Q: What surface does this minibinder cover on its target, the cell wall elongation regulator TseB-like domain-containing protein from Virgibacillus?

Target: MYHDIQTSKTTGFSYTKNKVLHETELQEVDSISRFQGKTEYHVVRGSTKKGEDKFVFVPIDKESEKLTIIDASKMISKKNIMEQWKQQCNNCELVEIIPAMVKDKPLWELTYKDSSGRYIFDYLSIYDGTRYEQFRLKSMFN

Starting binder: QEYLISTIKRYMRKILRYISEGDLKEAIKVLFEFVEFFKKFAKEDDEKPDREIIKFVRETIESLAKEIKSKQ

Modelled complex:
């Protein structure tokens, strides 16, 4: 039973890999990750024959939606997002920085715990790191 | 371990989105789904969650419920 569940999740990545190789200019797929908000996406990182790095967002539960393809050279890097965050957040604990998609906007999702123990979701433009939206889960010590 | 944490994060993300959109009925529905997921996971005992993970999930559920109440 559990083996079937785990296989199903990795099989979905095989389908996504084939789709991207057939429908985009990617020649190689370096990695696939999952982002699931209200809509599930597979996020594919790969390169073209000319060595251009791309990110491709593949909607999983919206078969009719187009793929979103982004040149990695036009993105703010994960490193720069982290450096920007370190300058703004004292005594904070970084949890994760991952590619995200909200209302057809490609973003970085930055999750961290602030100094008061709140769990924060920052959604930052994937291109320049400006804030699109922020969720703050209130402190348990009110 | 990684599966549990990523699943918790997915529930948090979805509930917070519904709260932000003012769709409190859906936020509550997904919160109950999260509670049921954790009960089921803890019951299927090849590895019981650590005490610290149980504490984190409980605090997360309480915080999400509080966020929903603050918007009612």
């Amino acid at each position: 039973m559990y083996h079937d569940i785990q296989t199903s999740k990795t099989t979905g990545f095989s389908y996504t890999k084939n789709k991207v190789l057939h429908e985009t200019e990617l020649q190689e797929v370096d990695s696939i990750s999952r982002f699931q908000g209200k809509t599930e996406y597979h996020v594919v990182r790969g390169s073209t024959k000319k060595g251009e790095d791309k990110f491709v967002f593949v909607p999983i539960d919206k078969e009719s939606e187009k793929l979103t393809i982004i040149d990695a050279s036009k993105m703010i890097s994960k490193k720069n997002i982290m450096e920007q965050w370190k300058q703004q957040c004292n005594n904070c604990e970084l949890v994760e920085i991952i590619p995200a998609m909200v209302k057809d906007k490609p973003l970085w999702e930055l999750t961290y715990k602030d100094s008061s123990g709140r769990y924060i979701f920052d959604y930052l433009s994937i291109y320049d790191g400006t804030r699109y939206e922020q969720f703050r889960l209130k402190s348990m010590f009110n | 371990q990684e599966y549990l944490i990523s699943t918790i994060k997915r529930y948090m993300r979805k509930i917070l989105r519904y709260i932000s959109e003012g769709d409190l009925k859906e936020a509550i529905k997904v919160l109950f789904e999260f509670v049921e997921f954790f009960k089921k996971f803890a019951k299927e005992d090849d590895e019981k969650p650590d005490r610290e993970i149980i504490k984190f999930v409980r605090e997360t559920i309480e915080s999400l419920a509080k966020e929903i109440k603050s918007k009612q």

A: Mostly a face of beta strands. The binder's first helix crosses the target's hydrophobic Phe121, Phe135 and Leu137 and reaches its acidic Glu96, Glu109 and Glu133. The third helix lies by the target's tail. Nothing is measured in a lab: all structures and effects here are computed.

Q: Taking each design against the best so far, is p.Arg17Leu neutral for predicted binding?

A: Yes, so it is not kept. The binder's Arg17, in the first helix, lies against the target's Lys38, Val102 and Phe135 and forms a salt bridge with Glu133. Leucine loses the bridge but keeps the packing and adds Gly37, suggesting the charge is dispensable.

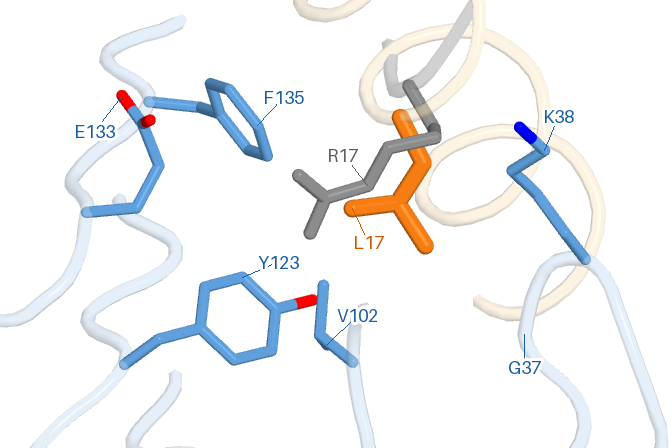
The binder's p.Arg17Leu by Lys38, Val102, Glu133 and Phe135, with the old side chain gray, the new orange and target residues blue. These views use one predicted model apiece and draw its polar contacts as dashes; the text counts only contacts that most of the models share.

Q: What is your verdict on p.Leu64Tyr?

A: Very unfavourable; predicted binding falls sharply. Leu64, in the binder's third helix, rests on the target's Leu137. The variant cannot be placed reliably, but a bulky ring with a polar tip may not fit this leucine pairing.

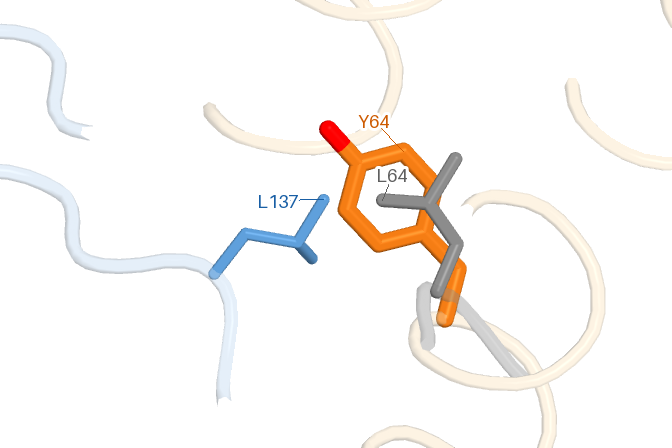
p.Leu64Tyr, laid onto the earlier pose, beside the target's Leu137.

Q: Does p.Lys9Ala reduce predicted affinity?

A: Yes, it seems to. The binder's Lys9, in the first helix, pairs with the target's Glu96 and Glu109, hydrogen-bonds to Thr111 and lies against Phe121. Alanine only grazes Thr111 and Phe121, probably leaving the site underfilled, although the binder's Arg13 picks up Glu96.

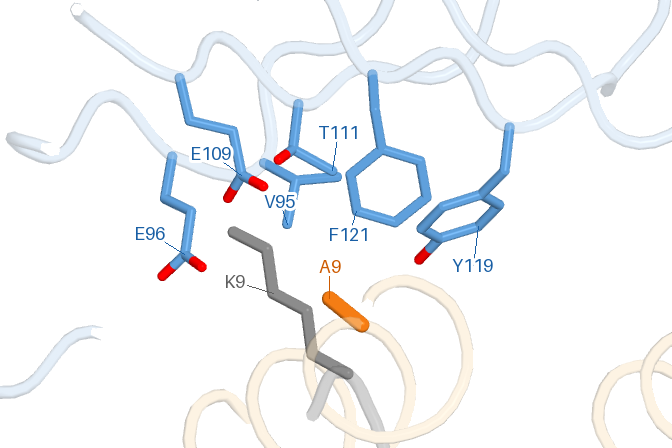
p.Lys9Ala near the target's Glu96, Glu109, Thr111 and Phe121.

Q: My colleague expects p.Tyr3Leu to bind more poorly. Do you agree?

A: No, predicted binding is comparable. Tyr3, early in the binder's first helix, has no lasting contact in this model. Leucine meets Ile5 and Lys9 on the target's helix, to no evident benefit. The starting design stays.

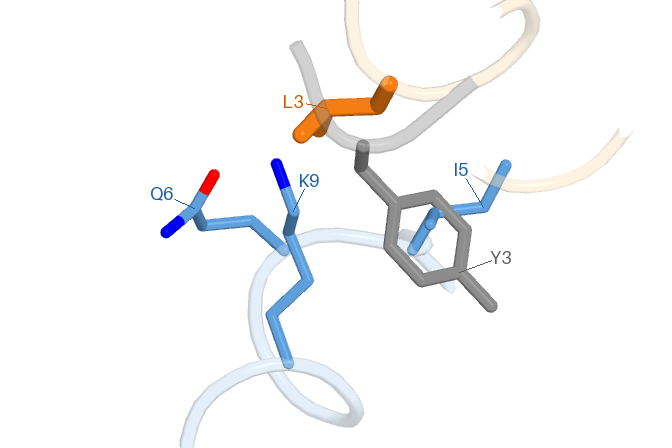
p.Tyr3Leu by the target's Ile5, Gln6 and Lys9.

Q: Are p.Leu16Ala, p.Glu44Arg and p.Leu64Met together a neutral change?

A: No, they are predicted to be highly detrimental, leaving no trustworthy pose. The binder's Leu16 normally sits on the target's Phe121, Phe135 and Leu137, and Leu64 also meets Leu137, while Glu44 is in a loop without stable contact. Thinning the hydrophobic centre is a plausible cause, but no mutation is isolated.

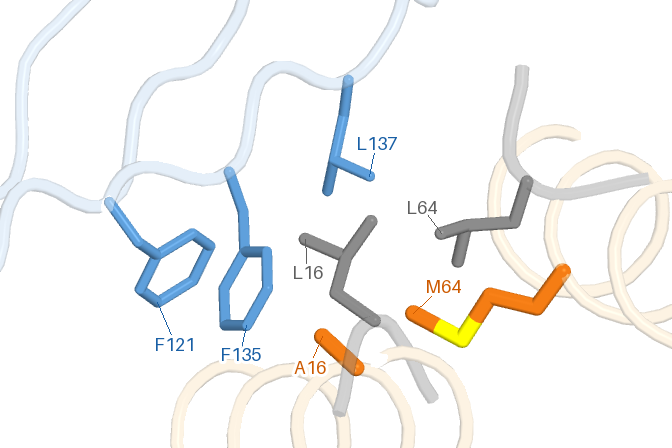
p.Leu16Ala and p.Leu64Met with the target's Phe121, Phe135 and Leu137.

Q: How would you judge p.Ser20Leu with p.Glu21Thr and p.Ser63Leu?

A: Strongly unfavourable for predicted binding, and the placement becomes uncertain. Beforehand, the binder's Ser20 sits against the target's Phe135, Glu21 pairs with Lys38, and Ser63 touches Leu137 and hydrogen-bonds to the Lys138 backbone. Leucines may crowd these sites and cannot supply that hydrogen bond, and threonine lacks the charge. Any of these could matter.

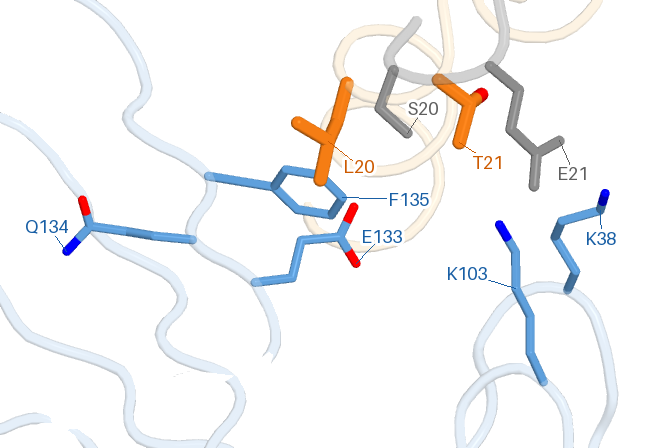
p.Ser20Leu and p.Glu21Thr, laid onto the earlier pose, near the target's Lys38, Glu133 and Phe135.

Q: Do p.Ser20Tyr, p.Thr60Ser and p.Ser70Met lower predicted affinity?

A: Yes, greatly, and no dependable pose emerges. In the binder's third helix, Thr60 has no regular target contact and Ser70 just brushes the target's Lys138. That makes a large ring at position 20, against the target's Phe135, the natural suspect, though it is not tested alone.

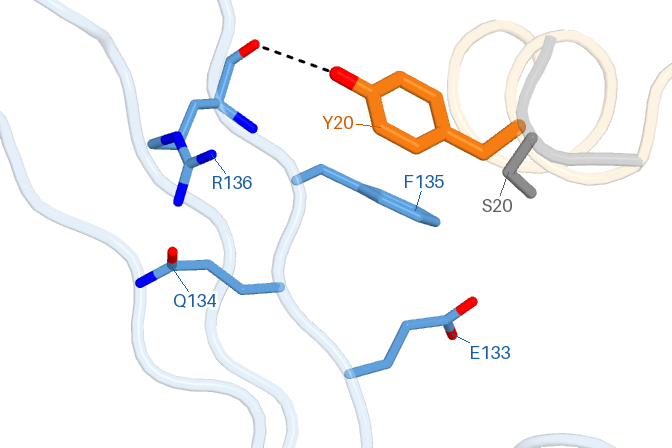
p.Ser20Tyr beside the target's Glu133, Gln134, Phe135 and Arg136.

Q: My colleague expects weaker binding from p.Met12Gln, p.Arg13Lys and p.Leu16Met. Is that so?

A: Yes, the prediction agrees. All three lie along the binder's first helix. Position 12 trades the target's Tyr119 and Phe121 for Leu137. Position 13 keeps its Glu109 bridge but leaves Phe35, Gln36 and Gly37 for Phe121, and position 16 retains only Phe135. The binder shifts, and its Lys9 loses both salt bridges. Together these residues seem to set how the helix sits.

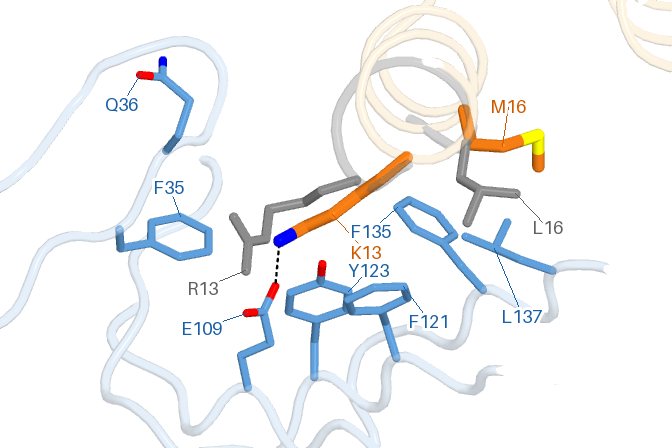
p.Arg13Lys and p.Leu16Met among the target's Phe35, Glu109, Phe121, Phe135 and Leu137.

Q: Is p.Lys9Arg neutral for predicted binding?

A: No, it is beneficial, and becomes the best design so far. The binder's Arg9 keeps the target's Glu96 and Phe121, gives up Glu109 and Thr111, and hydrogen-bonds to Tyr119. Its longer reach and flat, charged end may suit a site that mixes acids with aromatic rings.

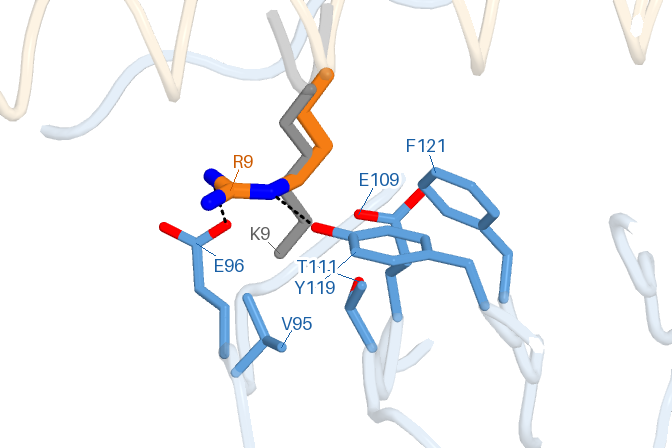
p.Lys9Arg near the target's Glu96, Glu109, Tyr119 and Phe121.

Q: What verdict does p.Arg9Tyr get on that new background?

A: Neutral; predicted binding is flat, and arginine stays. Tyrosine drops the Glu96 bridge but lies against the target's Val95, Thr111, Tyr119 and Phe121, while the binder's Arg13 takes over Glu96. Considering alanine, lysine and arginine too, filling this site seems more important than charge.

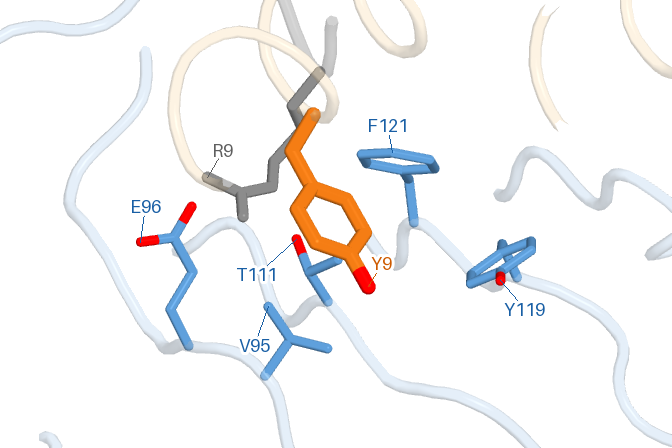
p.Arg9Tyr by the target's Val95, Glu96, Thr111, Tyr119 and Phe121.

Q: Does p.Gln1Val cost any predicted affinity?

A: Yes, affinity seems to decrease. Neither residue at the binder's N-terminus holds on to the target. The binder's Arg10 loses touch with the target's Gln36, but the contacts do not really explain the drop.

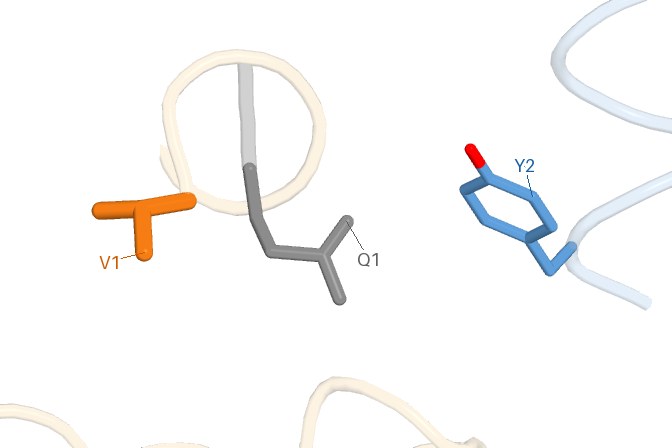
p.Gln1Val with the target's Tyr2.

Q: Is my colleague right to expect poorer binding from p.Glu44Asp?

A: No, the prediction is much the same, and it is not adopted. Glu44, in a binder loop, only skims the target's Met1. The shorter aspartate keeps the charge and loses that faint contact, which apparently contributes little.

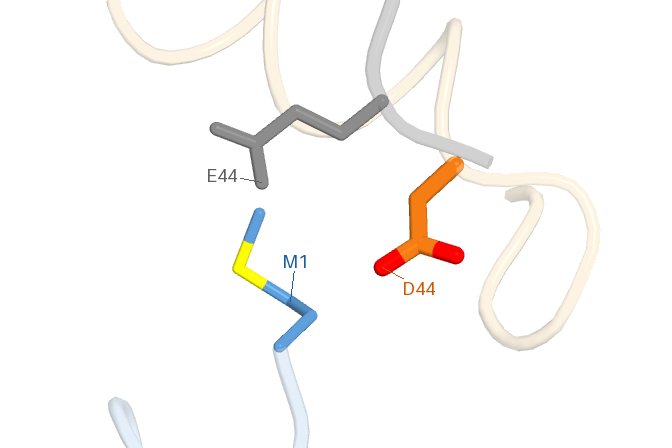
p.Glu44Asp near the target's Met1.

Q: Is p.Asp46Lys neutral?

A: Yes, in the prediction, so Asp46 stays. In the same binder loop, it rests against the target's Met1, which lysine hardly reaches. Neither forms a salt bridge with the target, perhaps why reversing the charge is tolerated.

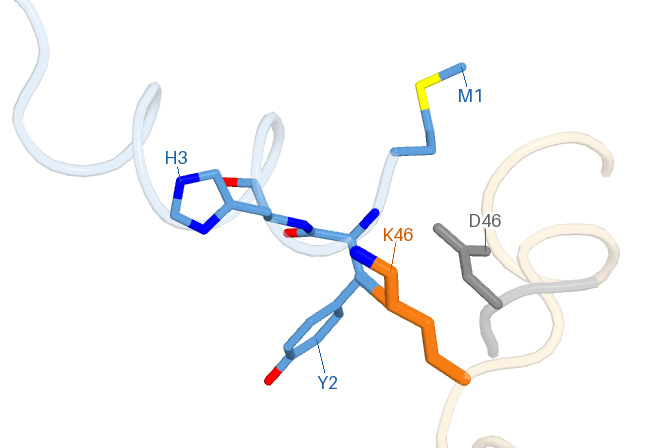
p.Asp46Lys by the target's Met1, Tyr2 and His3.

Q: How do you rate p.Glu21Arg, p.Glu44Leu and p.Ser63Asp together?

A: Very unfavourable; predicted binding plunges, with no credible pose. Arginine at binder position 21 would face the like-charged Lys38 of the target, formerly a salt-bridge partner. Aspartate at 63 would put a charge beside the target's Leu137 and could disrupt the hydrogen bond to the Lys138 backbone. Position 44 is peripheral, but the effects cannot be separated.

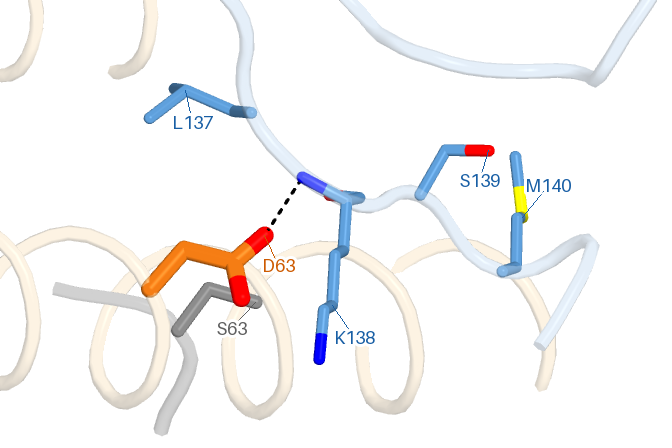
p.Ser63Asp beside the target's Leu137, Lys138, Ser139 and Met140.

Q: Do p.Tyr3Glu, p.Ser6Glu and p.Arg10Asp reduce predicted affinity?

A: No, it seems to increase, and all three join Arg9 in the best design so far. Early in the binder's first helix, position 3 moves from the target's Ile5 and Ser8, which it touches on this background, to Gln6. Position 6, previously unengaged, now meets the target's Lys9 and pairs with Arg34. Asp10 keeps the Gln36 contact and forms salt bridges with both of those basic residues. Matching acids to this positive patch probably helps, though the credit belongs to the set.

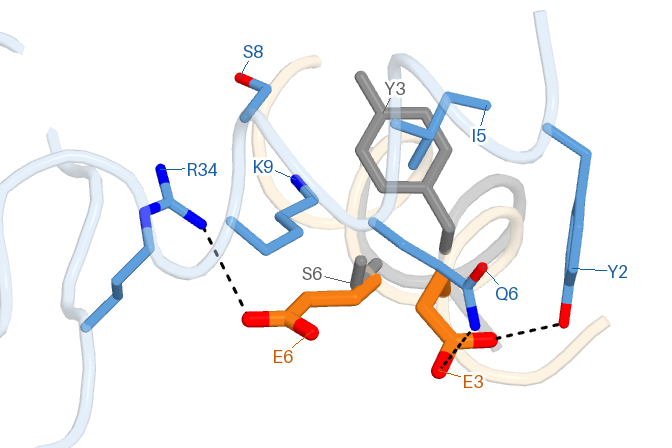
p.Tyr3Glu and p.Ser6Glu near the target's Ile5, Gln6, Lys9 and Arg34.

Q: My colleague predicts that p.Lys14Arg binds more poorly than that design. What do you think?

A: Predicted binding is comparable, so lysine remains. In the binder's first helix, Lys14 grazes the target's Gly37 and Lys38, whereas arginine leans on Gln36. The charge is unchanged and finds no acidic partner on the target, which may explain the indifference.

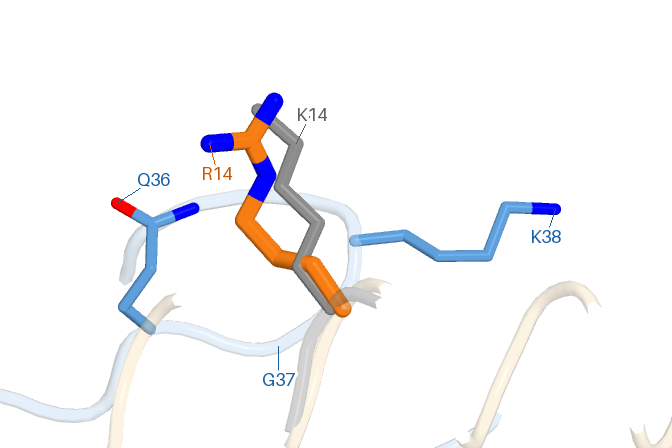
p.Lys14Arg by the target's Gln36, Gly37 and Lys38.

Q: Is p.Lys14Arg combined with p.Phe41Asn and p.Glu47Trp neutral?

A: No, it is predicted to be detrimental. Phe41, in the binder's second helix, now covers the target's Met1, Tyr2 and Ile5. Asparagine loses them all, and the binder's Phe37 also leaves Ile5. Tryptophan at loop position 47 loses a slight touch on Tyr2. Since p.Lys14Arg alone is neutral, the lost hydrophobic cover seems likeliest, though the tryptophan could contribute.

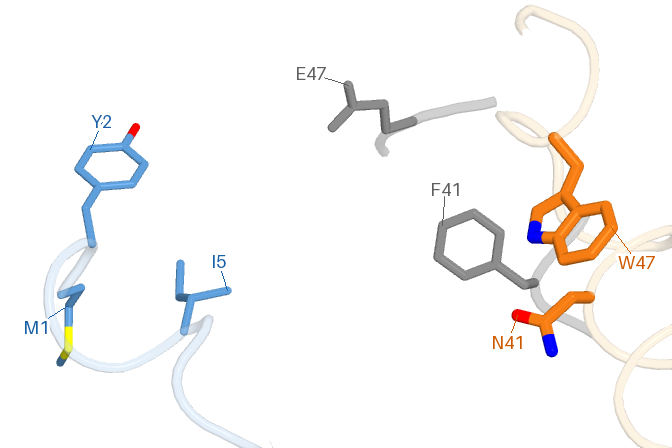
p.Phe41Asn and p.Glu47Trp with the target's Met1, Tyr2 and Ile5.

Q: What is your verdict on p.Glu59Asn?

A: Favourable; predicted binding goes up, and it is kept. Glu59, in the binder's third helix, by now scarcely reaches the target's Met140. Asparagine nestles against it and hydrogen-bonds to its backbone, perhaps because an amide can donate a hydrogen bond where a carboxylate cannot. The binder's Phe56 gains Met140 and Phe141, while Glu62 lets go of Met140.

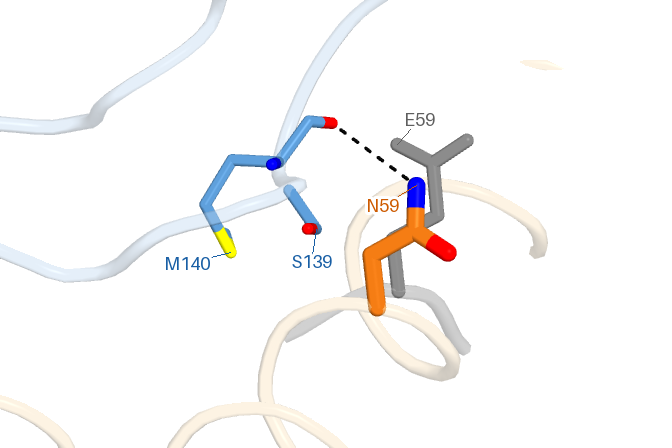
p.Glu59Asn beside the target's Ser139 and Met140.

Q: Which design is best overall?

A: The one carrying p.Tyr3Glu, p.Ser6Glu, p.Lys9Arg, p.Arg10Asp and p.Glu59Asn. It is predicted to bind far better than the start, with a confidently modelled interface.

Final binder: QEELIETIRDYMRKILRYISEGDLKEAIKVLFEFVEFFKKFAKEDDEKPDREIIKFVRNTIESLAKEIKSKQ

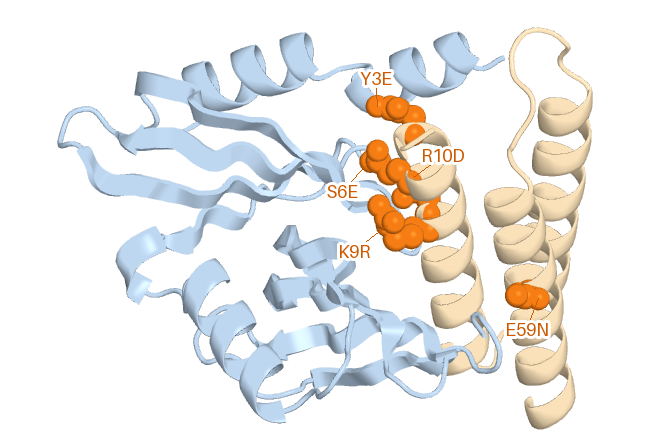
The final complex, target pale blue and binder pale orange, with side chains that differ from the start as orange spheres.

Q: So what does this target want from a binder?

A: The predictions favor a hydrophobic centre with matched charges around it. The binder's Met12, Leu16 and Leu64 cover the target's Tyr119, Phe121, Phe135 and Leu137. Position 9 does best with a large side chain, arginine or tyrosine, and Arg13 pairs with the target's Glu96 and Glu109. Position 17 accepts arginine or leucine.

Acids at binder positions 3, 6 and 10 are favored as a group, with the latter two facing the target's Lys9 and Arg34. The binder's Asn59 and Ser63 hydrogen-bond to the backbone of the target's tail, and Phe41 covers its N-terminal end.

Avoid alanine at binder position 9, tyrosine at 64 and, for unclear reasons, valine at 1. On the weaker evidence of combined mutations, also avoid shrinking Leu16, enlarging Ser20, replacing Ser63 or Phe41, and removing the acid at 21 that faces the target's Lys38.